The target was a PemK/MazF family toxin of a type II toxin-antitoxin system from Euzebyales, possibly a single domain of it.

Target sequence: MVSRGEIHWHEVEEAGRRPVLVLTADALAPVLRRVLVAGLTTTVRGVDTEVAVGSDDGLPRDGAVNLLDVRGVPAALLVERLAVLRPDRMRAVWTRWRSPPDADR

The starting design was a helical minibinder of 87 residues: MTELEIVKEVNKRAQKIADEYIEKVRKIKKKRKVTKKDLKELHKERNRKFKKLEKEVEKEFGLTDDLRVVLQYGYVTGLEEVKKIVR

This is the structural model for those sequences.
């Protein structure tokens, strides 16, 4: 069971584990078959699609949530909770993520 | 309607948009290679439809965080499916 605002290790076959932010509330599980997540990166560019995170969120190093890296993943591949974002950081995620992702690539 | 019933209805509408987009890509692929221009046009149409749906949901039900997630879920998973088709 995972909750919105939690950061988990996401097990990626052959790529190992990567930290992701859970965007889906557990109450949506009966409706949505996958958990919507945003990837984290330590290569921070400081752009509007990033939300800074770090040790004051309980993470082992500084980085950012990358709102251009949103994916649906099976819950079984979210293998370990790392941290829970502070409410102010989660509000910044909602503010910056409100528009649909640009898919012109 | 209950909150869960509203979520299911919005998910149904979002999935319909995603399914239309996926099927249009499949139809092109049956005939020829899918180009960047094809995808750009279909993504523009899809984006317009999802923006319209978002406004309808806000008017009919209000735009809660859960409903934002449901809309984004349909948007993102439709794109992921097309990437598998055109890889």
């Amino acid at each position: 069971m995972v909750s919105r605002g939690e950061i988990h290790w996401h097990e990626v076959e052959e790529a190992g584990r990567r930290p992701v932010l859970v965007l889906t509330a557990d109450a949506l599980a009966p409706v949505l078959r996958r958990v919507l997540v945003a990837g984290l990166t330590t290569t921070v560019r400081g752009v509007d699609t990033e939300v800074a995170v770090g040790s004051d969120d309980g993470l082992p190093r500084d980085g950012a949530v990358n709102l251009l890296d949103v994916r649906g993943v099976p819950a079984a591949l979210l293998v370990e909770r790392l941290a829970v974002l502070r409410p102010d950081r989660m509000r910044a995620v909602w503010t910056r993520w409100r528009s649909p992702p640009d898919a012109d690539r | 309607m209950t909150e869960l019933e509203i979520v299911k209805e919005v998910n149904k509408r979002a999935q319909k948009i995603a399914d239309e987009y996926i099927e249009k890509v499949r139809k092109i692929k049956k005939k020829r290679k899918v180009t960047k221009k094809d995808l750009k046009e279909l993504h523009k149409e899809r984006n317009r439809k999802f923006k319209k749906l978002e406004k309808e949901v806000e008017k009919e039900f209000g735009l809660t965080d859960d409903l934002r997630v449901v809309l984004q879920y349909g948007y993102v998973t439709g794109l992921e499916e097309v990437k598998k088709i055109v890889r």

All structures here were computed, and every gain, loss or tie is an estimate rather than a measurement.

The binder sat mainly on its third helix. D66 formed a salt bridge with target R4, V69 lay against target L28 and W94, and Y73 and V76 met the stretches around target R34 and V70. From the first helix, V7, K8 and N11 gathered around target V31. Mutations below are always in the binder.

## Candidate 1: V69→I + Q72→M

V69 touched target L28 and W94, and Q72 touched target W97. Carrying both mutations, the binder was predicted to attach about as firmly as before. I69 additionally reached target L23, and M72 added target L36 and V70. The wider hydrophobic contact brought no clear benefit, so the starting design was kept.

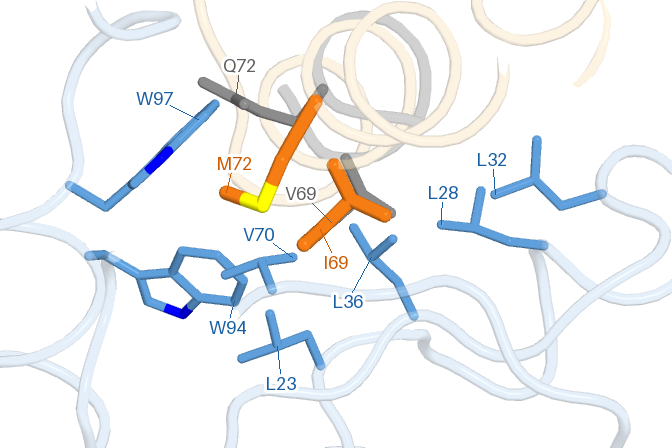
V69→I + Q72→M near target L23, L28, L36, W94 and W97, with old side chains gray, new ones orange and target residues blue. These views use one predicted model apiece and draw its polar contacts as dashes; the text goes by what most predictions agree on, which may be fewer bonds.

## Candidate 2: K8→R + D66→V

K8 rested on target V31, while D66 paired with target R4 and touched target L28. With these mutations, the modelled association deteriorated sharply, and the binder could not be placed reliably. Valine cannot form a salt bridge, which was a plausible cause, though R8 may have contributed.

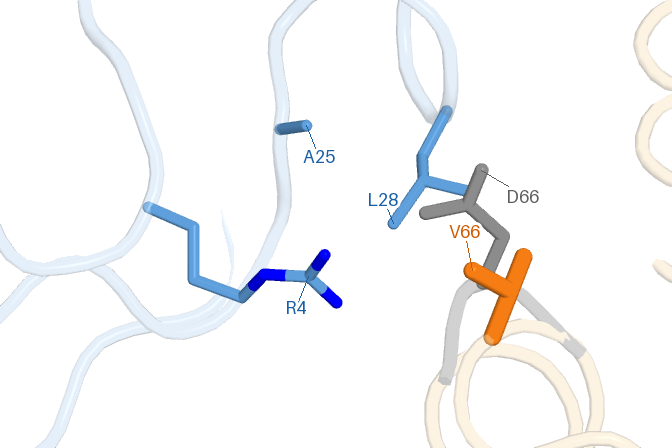
D66→V beside target R4, A25 and L28.

## Candidate 3: Y73→K + Y75→V

Y73 lay against target L32 and R34 and hydrogen-bonded to the backbone of target R33 and R34. Y75 covered target P100 and P101, bonding to the latter's backbone. Predicted affinity was severely compromised, with no dependable pose. Both aromatic rings were gone, and a positive charge near target arginines probably added to the cost.

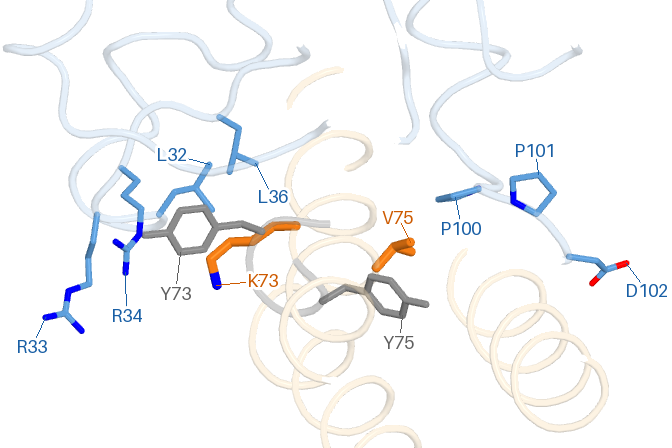
Y73→K + Y75→V with target L32, R33, R34, P100 and P101.

## Candidate 4: E54→W + D66→V

E54, on the second helix, only grazed target R98, and D66 held the salt bridge to target R4. The pair gave a much worse predicted binder, whose position was uncertain. This second setback involving V66 cast suspicion on the lost carboxylate, without clearing the bulky tryptophan.

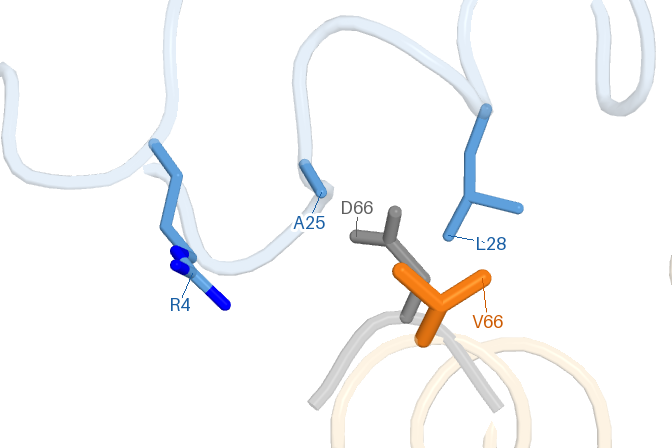
D66→V with target R4, A25 and L28.

## Candidate 5: E80→K

E80 hydrogen-bonded to the backbone of target G72. Lysine there worsened predicted binding and left the pose unresolved. It could not accept a hydrogen bond as glutamate had, and its charge likely suited the neighborhood of target R34 and R71 poorly.

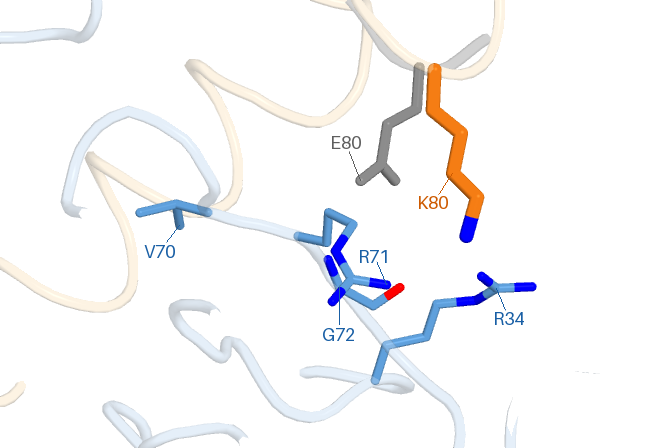
E80→K laid onto the earlier design's pose, near target R34, R71 and G72.

## Candidate 6: N11→V + R46→Q

N11 touched target V31, while R46 had no consistent partner on the target. Carrying these mutations, the binder was expected to attach less firmly, and no trustworthy arrangement emerged. The loss of the N11 amide may have mattered, but so might an indirect effect of Q46.

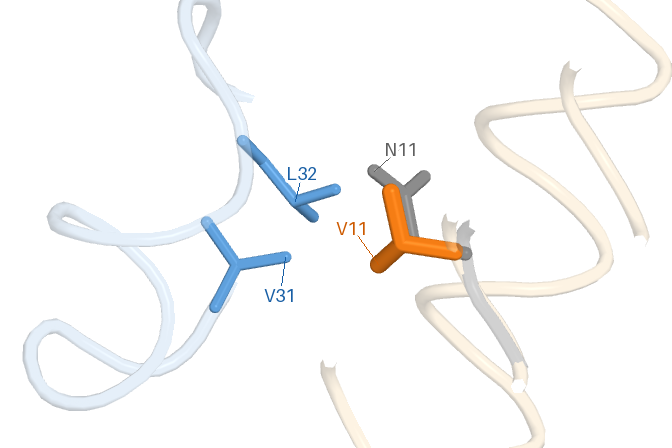
N11→V laid onto the earlier design's pose, beside target V31 and L32.

## Candidate 7: V70→E + Q72→M

Binder V70 just brushed target L28, and Q72 touched target W97. With this pair, the computed association fell steeply and the placement became unreliable. Since M72 had been tolerated in candidate 1, the likelier problem was a charged glutamate beside the target leucine.

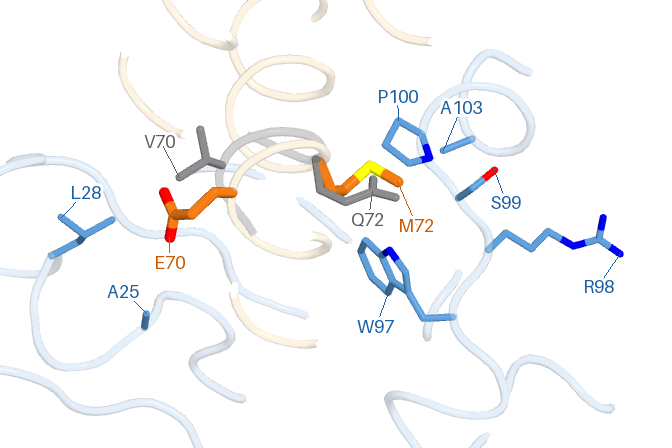
V70→E + Q72→M near target A25, L28, W97 and P100.

## Candidate 8: V69→Q + Q72→M

V69 sat against target L28 and W94, and Q72 against target W97. Predicted affinity was compromised, and the pose was in doubt. The candidate differed from the first only in having glutamine instead of isoleucine at 69, suggesting that this hydrophobic patch disfavored a polar amide.

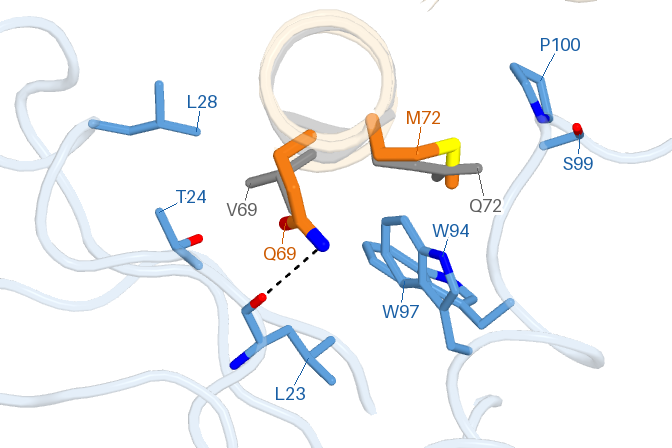
V69→Q + Q72→M with target L23, L28, W94 and W97.

## Candidate 9: D66→L + V69→F

D66 paired with target R4, and both old residues touched target L28. The result was a far worse predicted binder with no settled position. Leucine removed the charge, and phenylalanine may have been too large for a site that had accepted isoleucine. The two effects could not be separated.

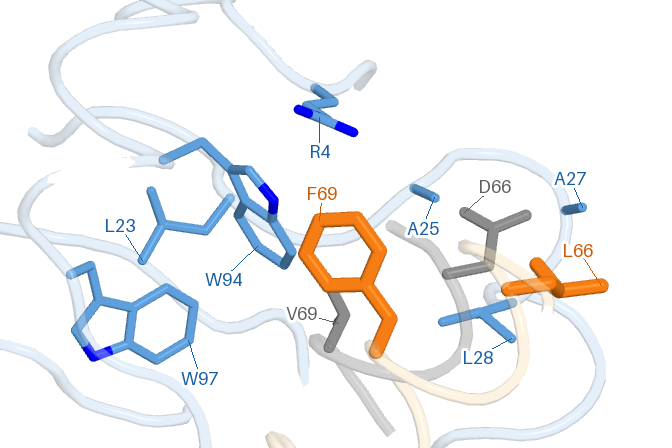
D66→L + V69→F among target R4, L23, L28 and W94.

## Candidate 10: Y73→F + V76→F

Y73 bonded to the backbone of target R33 and R34, while V76 nestled against target L36, V70 and R71. These mutations greatly worsened predicted binding and gave no credible pose. Removing the tyrosine hydroxyl, crowding the valine's site, or both could have been responsible.

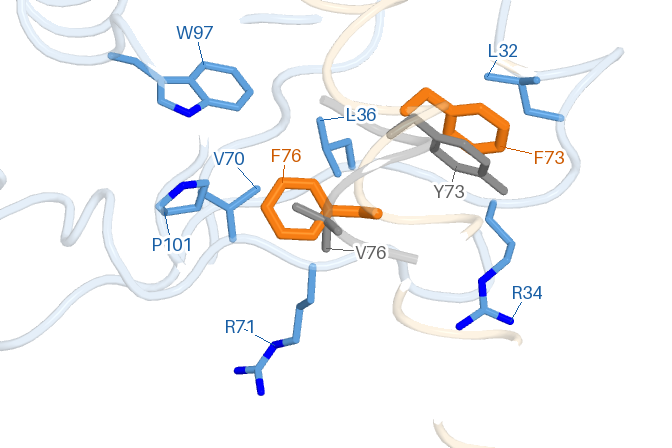
Y73→F + V76→F near target L32, R34, L36, V70 and R71.

## Candidate 11: R68→V

R68 lay against target R98, bringing like charges together. Carrying valine, the binder was predicted to attach far less firmly, and its placement was unclear. Relieving the apparent repulsion was evidently not enough. The long arginine may have supplied useful packing, and β-branched valine is also less suited to a helix.

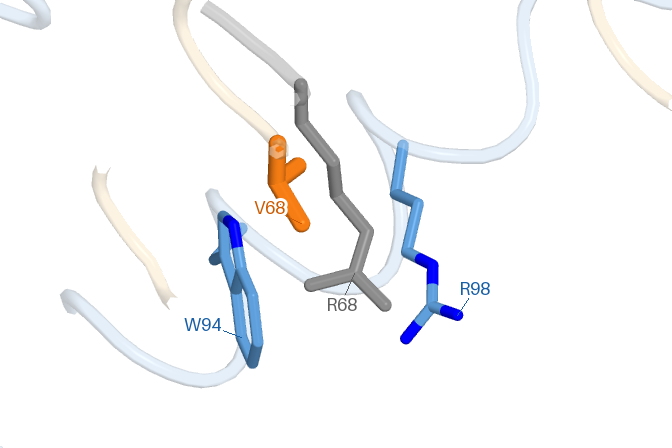
R68→V beside target W94 and R98.

## Candidate 12: R68→D + Q72→Y

R68 adjoined target R98, and Q72 touched target W97. With both replaced, the modelled association deteriorated badly, leaving no reliable pose. Aspartate offered a complementary charge but, like valine, lacked arginine's reach. The tyrosine may also have fitted poorly.

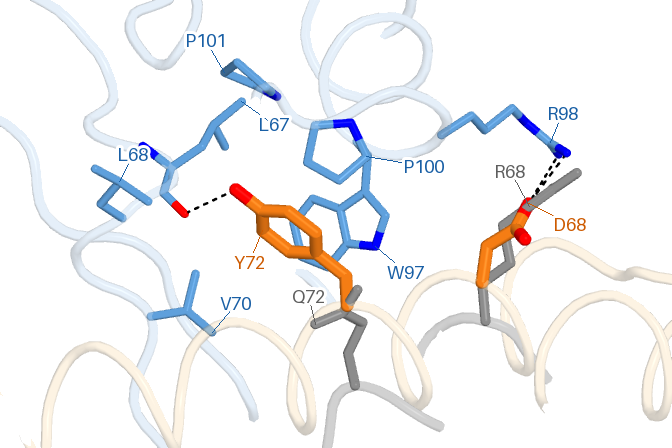
R68→D + Q72→Y with target V70, W97, R98 and P100.

## Candidate 13: K8→Y + Q72→M

K8 touched target V31, and Q72 touched target W97. Predicted affinity improved, and this became the best design so far. Y8 stayed on target V31, while M72 spread across target L36, V70, W94 and W97. Binder D65 gained a hydrogen bond to target W94, and R68 no longer sat close to target R98. Flexible, nonpolar methionine seemed well matched to this patch, but it had brought no gain in its earlier pairings, so it could not take sole credit.

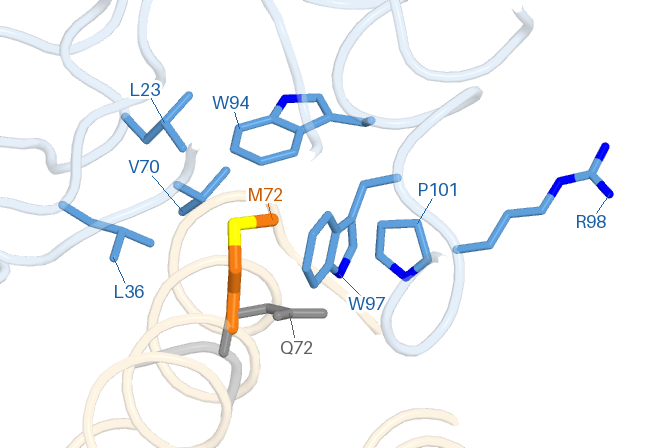
Q72→M among target L36, V70, W94 and W97.

## Candidate 14: E80→L

In the updated design, E80 leaned on target R71 and bonded to the backbone of target G72. Leucine made a much worse predicted binder that could not be positioned with confidence. Together with the lysine result, this suggested a preference for an acidic group at this arginine-rich edge.

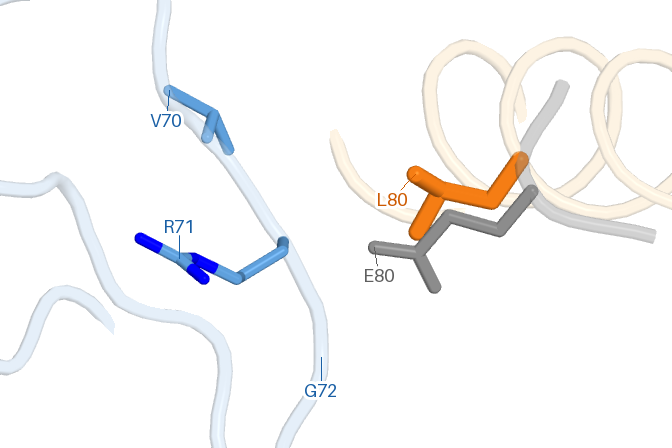
E80→L beside target V70, R71 and G72.

## Candidate 15: Y8→Q + Y75→F

Y8 rested on target V31, and Y75 now on target P100. The pair improved predicted binding, and both mutations were carried forward. Q8 only skimmed target V31, while F75 settled against target W97. An aromatic ring thus seemed unnecessary at 8, and the ring at 75 may have suited its nonpolar neighbors better without a hydroxyl.

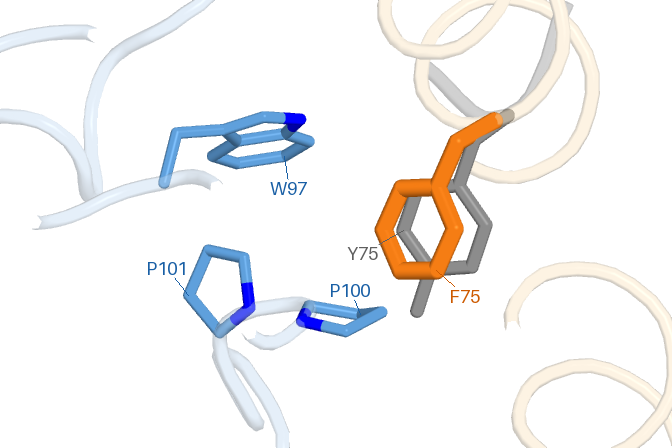
Y75→F near target W97, P100 and P101.

## Candidate 16: V7→L

V7 touched target L28 and V31. Carrying leucine, the binder was predicted to attach more firmly, making it the best design so far. L7 kept only target L28, binder L4 met target P30, and E80 lost its bond to target G72. The contacts did not clearly explain the gain, though leucine's shape or stronger helix preference may have helped.

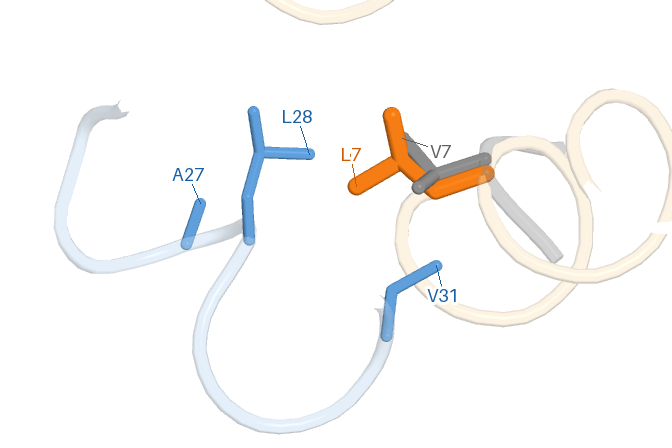
V7→L with target A27, L28 and V31.

## Candidate 17: V76→F

V76 sat against target L36, V70 and R71. With phenylalanine, the computed association deteriorated, and valine was retained. F76 kept target V70 but exchanged the other partners for target P101 and A103, while M72 lost target W94. The ring was probably too large for the valine's niche, consistent with candidate 10.

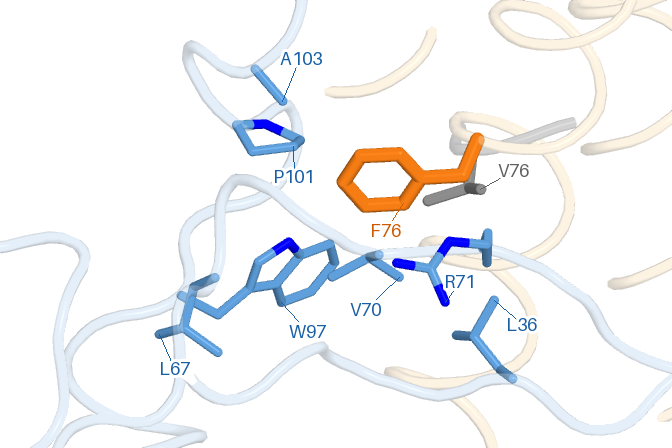
V76→F among target L36, V70, R71, P101 and A103.

## Candidate 18: L7→I + D66→T

L7 touched target L28, as did D66, which also paired with target R4. Predicted affinity was heavily compromised, and neither mutation was kept. I7 regained target V31, binder L4 lost target P30, and T66 made only a neutral hydrogen bond to target R4. The missing salt bridge fitted every earlier replacement of D66, although the return to a β-branched residue at 7 could also have hurt.

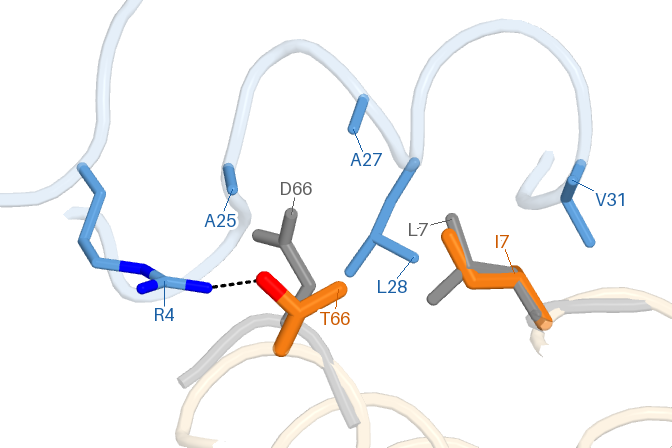
L7→I + D66→T near target R4, L28 and V31.

## Candidate 19: D65→E

D65 touched and hydrogen-bonded to target W94. Glutamate gave a better predicted binder and was kept. E65 stayed against the tryptophan without that bond and joined D66 in pairing with target R4, probably because the extra methylene brought its charge within reach. Elsewhere, N11 bonded to the backbone of target V31, E54 bonded to target S99, and F50 met target P101, while a few other contacts lapsed.

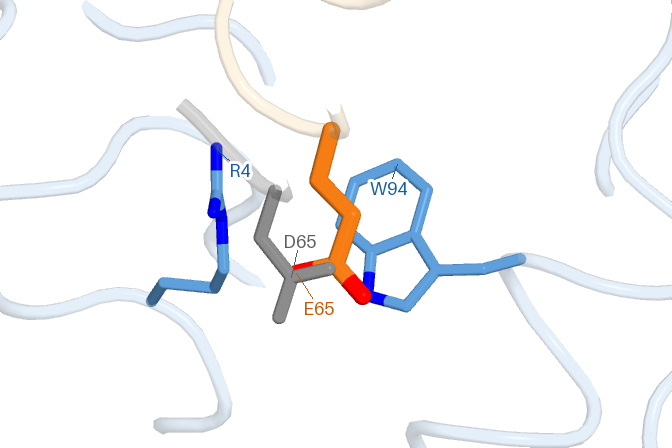
D65→E with target R4 and W94.

## What this target wants

Candidate 19 was the best overall, carrying V7→L + K8→Q + D65→E + Q72→M + Y75→F. It was predicted to bind far better than the start, with a confidently modelled interface.

Final sequence: MTELEILQEVNKRAQKIADEYIEKVRKIKKKRKVTKKDLKELHKERNRKFKKLEKEVEKEFGLTEDLRVVLMYGFVTGLEEVKKIVR

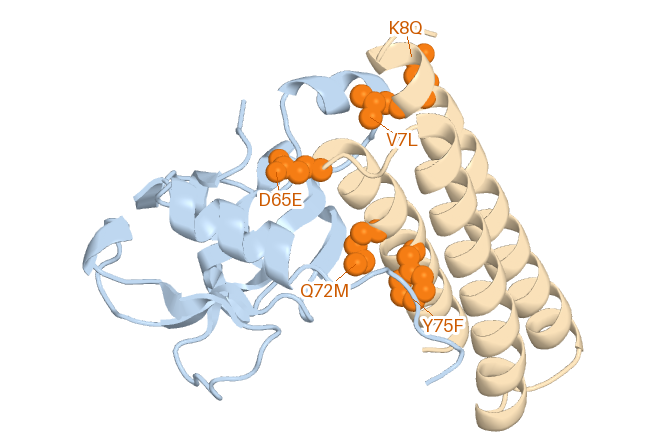
The final complex, with the target pale blue, the binder pale orange and side chains that differ from the start as orange spheres.

The predictions favored a third helix with a nonpolar center and acidic ends. At one end, E65 and D66 paired with target R4. At the other, E80 finished in a salt bridge with target R34 and a backbone bond to target G72. Between them, the favored residues were a compact aliphatic one at 69 against target L28 and W94, methionine at 72 against target L36 and W97, and a small valine at 76 by target R71.

The better designs also kept Y73 bonded to the backbone of target R33 and R34, and an aromatic ring at 75 by the target prolines, although neither position was tested alone. R68 was worth retaining, and ended up against target W97 and bonded to the backbone of target W94. On the first helix, the predictions favored leucine at 7 against target L28, with N11 kept beside target V31.

They argued against removing the acids at 66 and 80, shortening R68, putting polar or charged groups at binder positions 69 and 70, and forcing a large ring into 76 or perhaps 69. Additional hydrophobic contact did not by itself ensure better predicted binding.